# Sequence Variants of a Minibinder Against an ATP-Binding Cassette Protein

The target is an ATP-binding cassette domain-containing protein from *Acidianus infernus*.

Target sequence: MLYYVPQKVSELTAYEFVLTARRPYVDFDYSKEDRKIALDALKEVGMLQFKDRLLTELSGGQLQKIYIARALASGANVLLFDEPTSNLDPKASSEVMRLLKRIGLYTNKAIIISIHGLTLAYRYSDIRTKNYGNRQD

Starting binder sequence: GIFIIIDRDEDYIFINVITSRDNKEAISTAREIIDISEKRFKAANYEILAKEEVIDSEDPDLLHNILLARKLPQ

Co-folded model of the target and the binder:
Amino acid sequence: MLYYVPQKVSELTAYEFVLTARRPYVDFDYSKEDRKIALDALKEVGMLQFKDRLLTELSGGQLQKIYIARALASGANVLLFDEPTSNLDPKASSEVMRLLKRIGLYTNKAIIISIHGLTLAYRYSDIRTKNYGNRQD
Amino acid sequence: GIFIIIDRDEDYIFINVITSRDNKEAISTAREIIDISEKRFKAANYEILAKEEVIDSEDPDLLHNILLARKLPQ
Repeated sequence: MLYYVPQKVSELTAYEFVLTARRPYVDFDYSKEDRKIALDALKEVGMLQFKDRLLTELSGGQLQKIYIARALASGANVLLFDEPTSNLDPKASSEVMRLLKRIGLYTNKAIIISIHGLTLAYRYSDIRTKNYGNRQD
Repeated sequence: GIFIIIDRDEDYIFINVITSRDNKEAISTAREIIDISEKRFKAANYEILAKEEVIDSEDPDLLHNILLARKLPQ
């Protein structure tokens, strides 16, 4: 069987790209377990049905979910995302944020996100206003 | 078991460590993260404005451990 090795990331499918997270663990070729881990990561982010789609064929929000899946497949237990929704429309941003929150709360992983451009007052006011009503800080 | 949001501007840092109320290990870790962060910000010339543990206003199964700090002038 002839195996073609892609020349660039843009020639990879979602599955192939996520599988690359396993490369530090590989001597010669990806194991059956590595492949299972990649597929499970795609399932975790709701992208398993798109495993054979080229990265260039995905929306920005779908592509962001693929990056999250790749991070999950890496085996790291603590994942840091710097402004993970900054280039996404509001609907896609909400989907990605809900996904990251769900993973952090309901798996054994810790998810840390950094936000820029949102004022501290908005975040603090959302929590404090509901609890205190008329606080000014 | 932990979801952390870090939000900041030029003068303020807000850390929000979100956990499930049922996950005692995650809650213990969240409190530790806040305590370590408090020490680090005090050492970096920040004033601690709030350090609170509150139940989420919309989801009673979620617990927030928050730290709000302000950079002091020189």

All structures and outcomes described here are computational predictions, judged at the binding interface rather than measured.

## The first strand and the surface around target Leu120

After I4Y+D7W, the predicted affinity for the target is lower. In the binder's first strand, Tyr4 behaves as Ile4 does, forming backbone hydrogen bonds with target Ile111 and Ile113 and resting against Ile112. Binder Asp7 lies against target Thr119 and Leu120, whereas the bulkier Trp7 meets Ile115, Leu118 and Arg123. Binder Ile5 also loses target Ile113, and binder Ser57 loses target Lys130. This rearrangement may be the cost, although neither mutation is isolated.

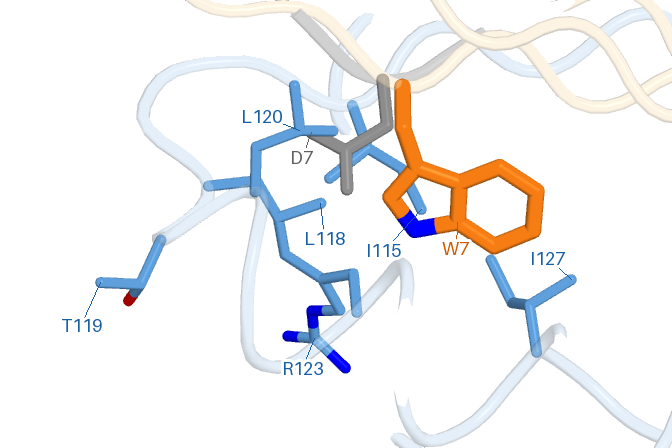
D7W is shown near target Ile115, Leu120 and Arg123, with the old side chain gray, the new one orange and target residues blue. In every panel, a dashed line is a polar contact in that particular model; the text counts only contacts that most of the models share.

Introducing I13M into the binder roughly keeps its predicted affinity. Isoleucine and methionine at this second-strand position both only graze target Leu120, so the more flexible chain appears to gain nothing.

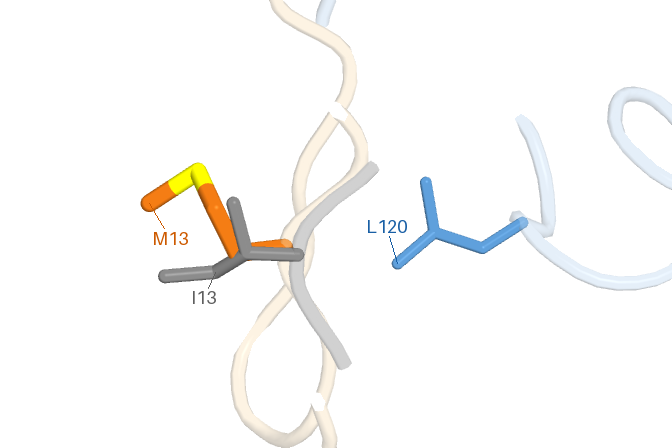
I13M is shown beside target Leu120.

On this prediction, I13V would make binding little different. The shorter valine retains the same marginal contact with target Leu120, suggesting that the interface depends little on this side chain. The starting design remains the parent sequence.

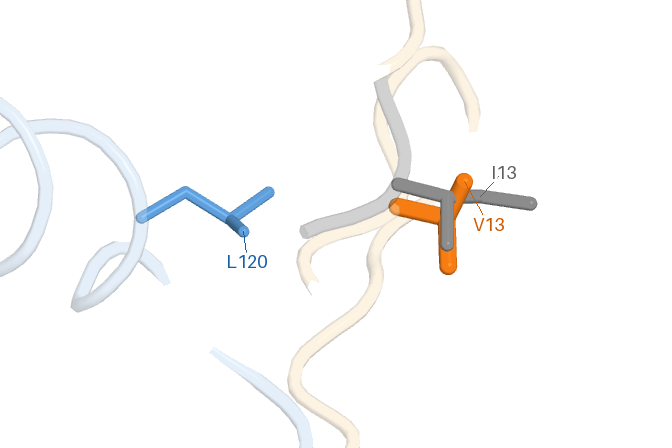
I13V is shown beside target Leu120.

## The second strand and the region around target Tyr132

The F14W+V17I variant is classed as affinity-enhancing in the prediction and becomes the parent sequence. Binder Phe14 sits against target Leu120, Arg123 and Tyr124, while Trp14, in a shifted pose, meets target Tyr132. Position 17 has no stable contact before or after. Binder Ile2 gains target Ala110, as binder Tyr12 and Ala50 lose target Leu120 and Tyr124, respectively. The indole may offer more packing surface, but a contribution from V17I cannot be excluded.

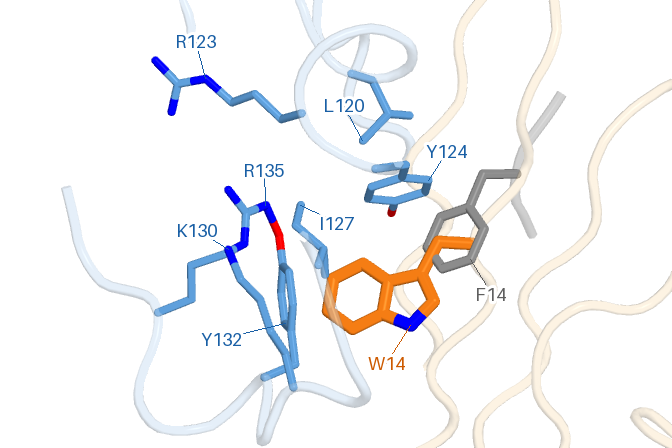
F14W is shown with target Leu120, Arg123, Tyr124 and Tyr132.

The E58T variant is predicted to bind about as tightly as the parent sequence, and is not retained. Binder Glu58, in a loop, just brushes target Asn131, and Thr58 has no lasting partner. The pose moves and binder Trp14 leaves target Tyr132, which suggests that this aromatic contact is dispensable.

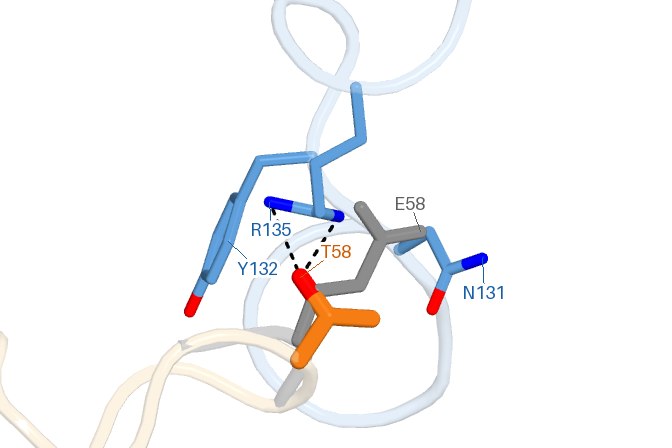
E58T is shown near target Asn131 and Tyr132, with the old binder laid onto the new pose.

## The paired strand and the outer sheet

After F3L+I4Y, the predicted affinity is much lower. In the parent sequence, binder Phe3 nestles among target Leu100, Lys101, Ile111 and Ile113, next to the backbone pairing of binder Ile4. The variant cannot be placed reliably on the target, so its contacts are unknown. Since Tyr4 preserves the pairing in I4Y+D7W, loss of the Phe3 ring is a plausible, unproven cause.

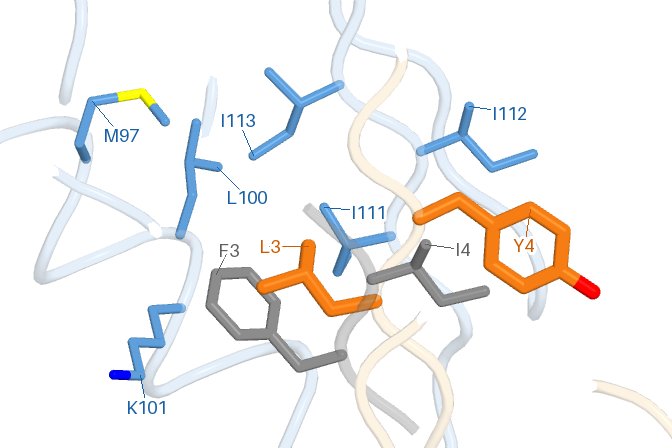
F3L+I4Y is shown with target Leu100, Lys101 and Ile111 to Ile113.

Introducing D9Q+L68Q sharply lowers the computed affinity. Binder Asp9, in a loop, scarcely reaches target Thr119, and binder Leu68, in the fourth strand, has no persistent contact in the parent sequence. The variant yields no dependable pose, and the contacts do not explain why. A polar residue replacing leucine might unsettle the binder's sheet.

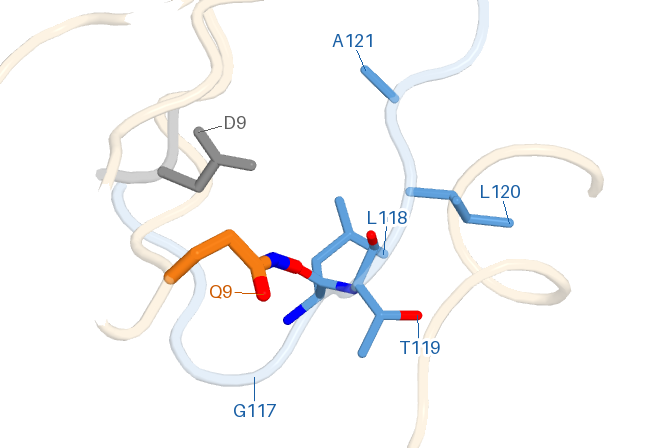
D9Q is shown near target Leu118, Thr119 and Leu120.

On this prediction, E52F+H64Y would make binding far weaker. Binder Glu52, in the third strand, has no steady partner, and binder His64, in the fourth, only skims target Asn131. Their replacements reach target Tyr132 and Ile127, respectively, but the pose shifts and binder Trp14 loses Tyr132. E58T loses that contact without penalty, so this alone is an insufficient explanation.

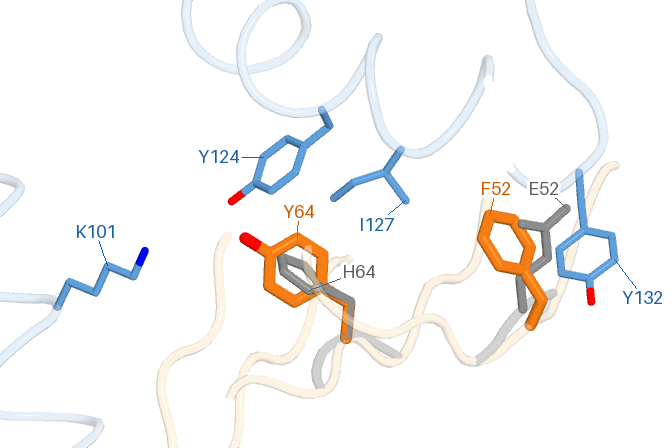
E52F+H64Y is shown with target Ile127 and Tyr132, with the old binder laid onto the new pose.

## The first strand and the helix around target Lys101

The I2L+I18F variant is predicted to be affinity-enhancing, and both mutations join F14W+V17I in the parent sequence. Binder Leu2 keeps the backbone hydrogen bonds to target Gly104 and Ile111 and the packing against Ala110, while adding a backbone bond to Lys109. Binder Ile18 hardly reaches target Lys101 and Leu105, but Phe18 rests on Lys101, perhaps along its aliphatic stem. Either gain could outweigh the lost contact between binder Ile5 and target Ile113.

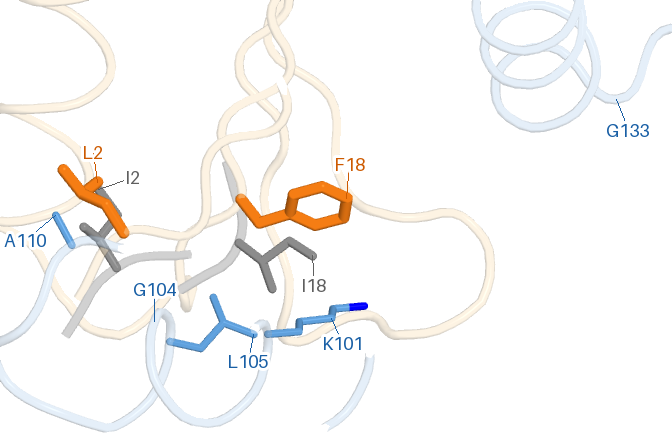
I2L+I18F is shown with target Lys101, Gly104, Leu105 and Ala110.

The G1Q variant is expected to bind less tightly than the parent sequence. Like glycine, binder Gln1 forms backbone hydrogen bonds with target Gly104, Thr107 and Lys109, and it adds contact with Asn108. The pose shifts, however, with binder Phe3 gaining target Leu105 and binder Phe18 losing target Lys101. Accommodating a side chain beside this target loop may disturb nearby packing.

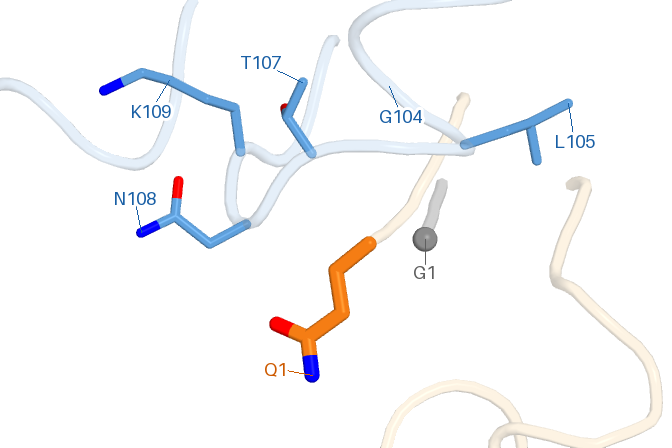
G1Q is shown with target Gly104, Thr107, Asn108 and Lys109.

After I6F+A50V, the modelled affinity is lower. Binder Phe6 retains the backbone bonds to target Ile113 and Ile115 but lacks the packing of Ile6 against target Ile112. The pose shifts, binder Ile5 regains target Ile113, and position 50 has no stable contact either way. A branched aliphatic residue may fit position 6 better, though the two effects are not separated.

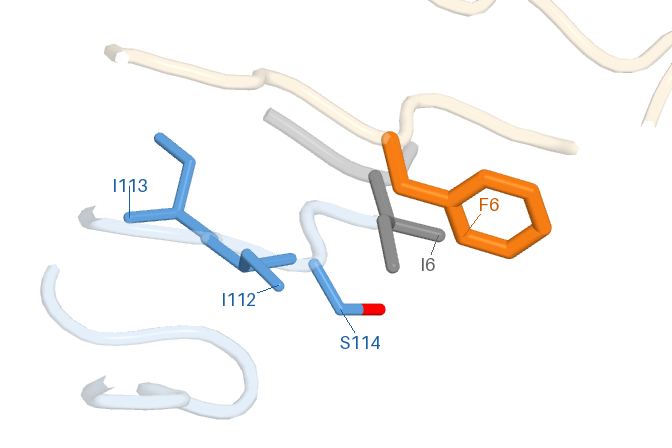
I6F is shown with target Ile112, Ile113 and Ser114.

Introducing F3M greatly lowers the predicted affinity. Binder Met3 touches the same target residues as Phe3, namely Leu100, Lys101, Ile111 and Ile113, while binder Gly1 loses its backbone bond to target Gly104. A rigid, flat ring probably fills this space between helix and strand better than a flexible chain.

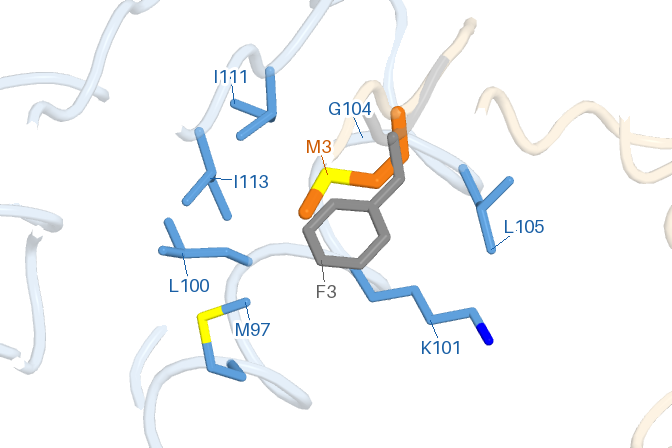
F3M is shown among target Leu100, Lys101, Ile111 and Ile113.

On this prediction, F3E would make binding much weaker. Binder Glu3 hydrogen-bonds to the backbone of target Lys101 and keeps the other contacts of Phe3, except that with target Leu100. Binder Ile6 loses target Ile112. Binder Asp7 gains a salt bridge to target Arg123, and binder Ile5 and Leu62 gain target Ile113 and Lys101, respectively. These additions apparently cannot offset exchanging a ring for a charge in a largely nonpolar site.

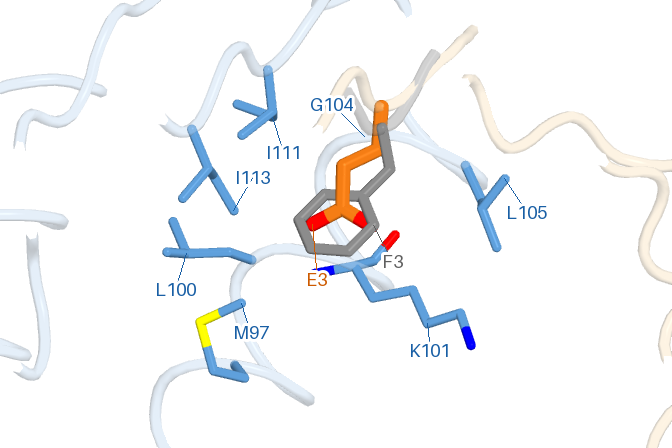
F3E is shown among target Leu100, Lys101, Ile111 and Ile113.

## The helix end and the loop beyond target Tyr106

The prediction classes S20R as affinity-enhancing, and the mutation enters the parent sequence. Binder Ser20, in the second strand, makes only glancing contact with target Leu105. Arg20 lies against target Leu105 and Tyr106 and donates a hydrogen bond to the Leu105 backbone. Its long stem and polar tip seem well suited to a helix end, where backbone carbonyls are often exposed.

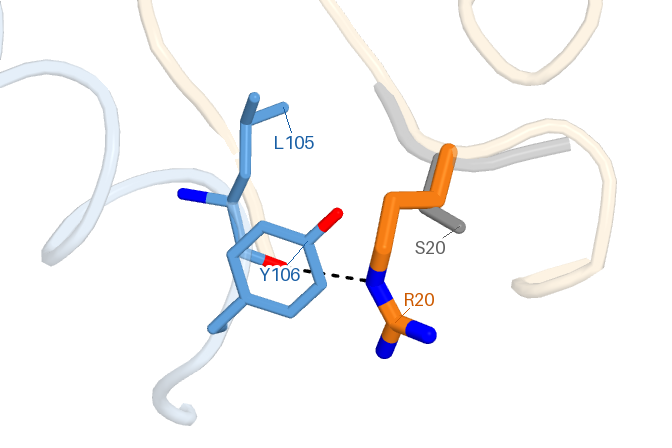
S20R is shown with target Leu105 and Tyr106.

The F18W+V54I variant is predicted to bind about as tightly as the parent sequence, which stays unchanged. Binder Trp18 rests on target Lys101 just as Phe18 does. Binder Val54 contacts target Asn131, whereas Ile54 only brushes target Ile127. Either ring appears acceptable at position 18, unless the two mutations offset each other.

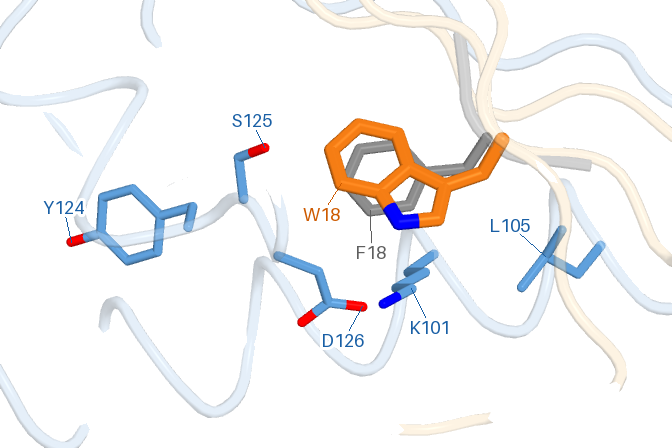
F18W is shown near target Lys101 and Leu105.

After L2R+L62R, the computed affinity is far lower. Binder Arg2 keeps its contacts with target Gly104, Ala110 and Ile111 but loses the backbone bond to Lys109. Binder Leu62 lies against target Leu105, while Arg62 instead brings a positive charge close to target Lys101. Repulsion and lost contacts may both contribute, even though binder Ile5 regains target Ile113.

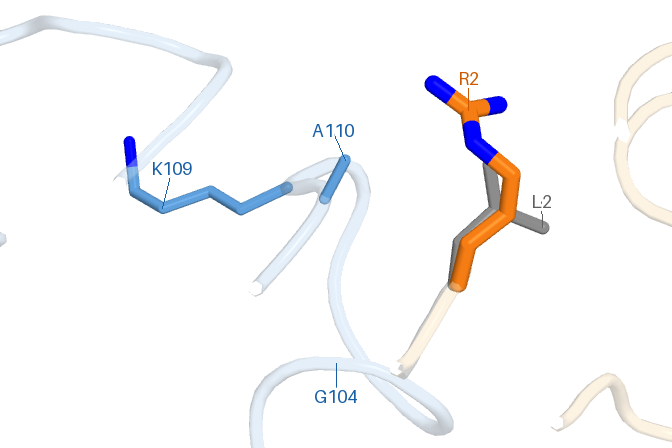
L2R is shown with target Gly104, Lys109 and Ala110.

Introducing L2D strongly lowers the predicted affinity. No reliable pose remains to compare with that of binder Leu2, which covers target Ala110 and bonds to the neighbouring target backbone. Aspartate is short, charged and a poor strand former, so it may undermine both packing and pairing.

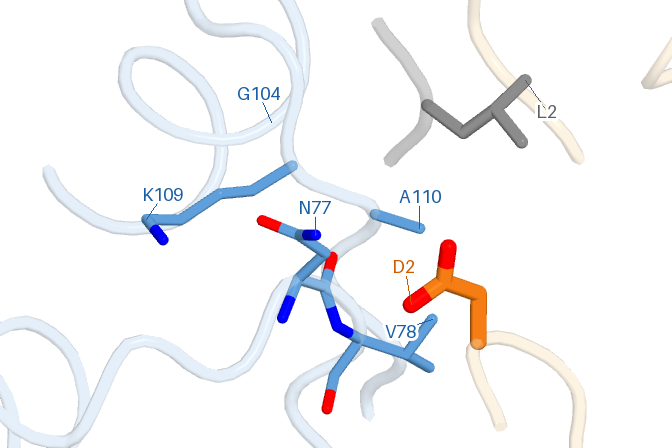
L2D is shown near target Gly104, Lys109 and Ala110, with the variant laid onto the earlier design's pose.

## The interface as a whole

The best design carries I2L+F14W+V17I+I18F+S20R. Its interface is modelled with confidence, and it is predicted to bind far better than the starting design.

Final binder sequence: GLFIIIDRDEDYIWINIFTRRDNKEAISTAREIIDISEKRFKAANYEILAKEEVIDSEDPDLLHNILLARKLPQ

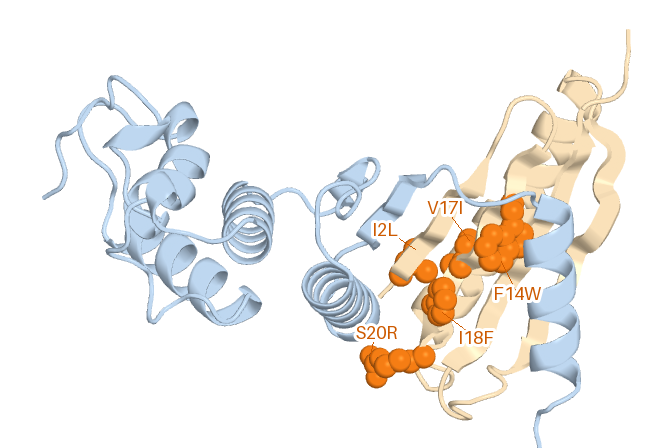
The final complex is shown with the target pale blue, the binder pale orange and side chains that differ from the start as orange spheres.

The predictions favor a binder whose residues 1 to 8 pair through their backbone with target Gly104 and the stretch from Thr107 to Ile115. Phenylalanine at binder position 3 is the clearest side-chain preference. Around it, they favor glycine at position 1 and, on less direct evidence, leucine at 2 and isoleucine at 4 and 6.

On the second strand, the predictions favor arginine at position 20, reaching target Leu105 and Tyr106. They also favor aromatic residues at 18, against target Lys101, and at 14, where tryptophan meets target Leu120, Arg123 and Ile127 in the final model, although both are tested only alongside other mutations. They disfavor a flexible or charged replacement for binder Phe3, aspartate at position 2 and, more tentatively, positive charge near target Lys101 or added aromatic bulk at binder positions 52 and 64.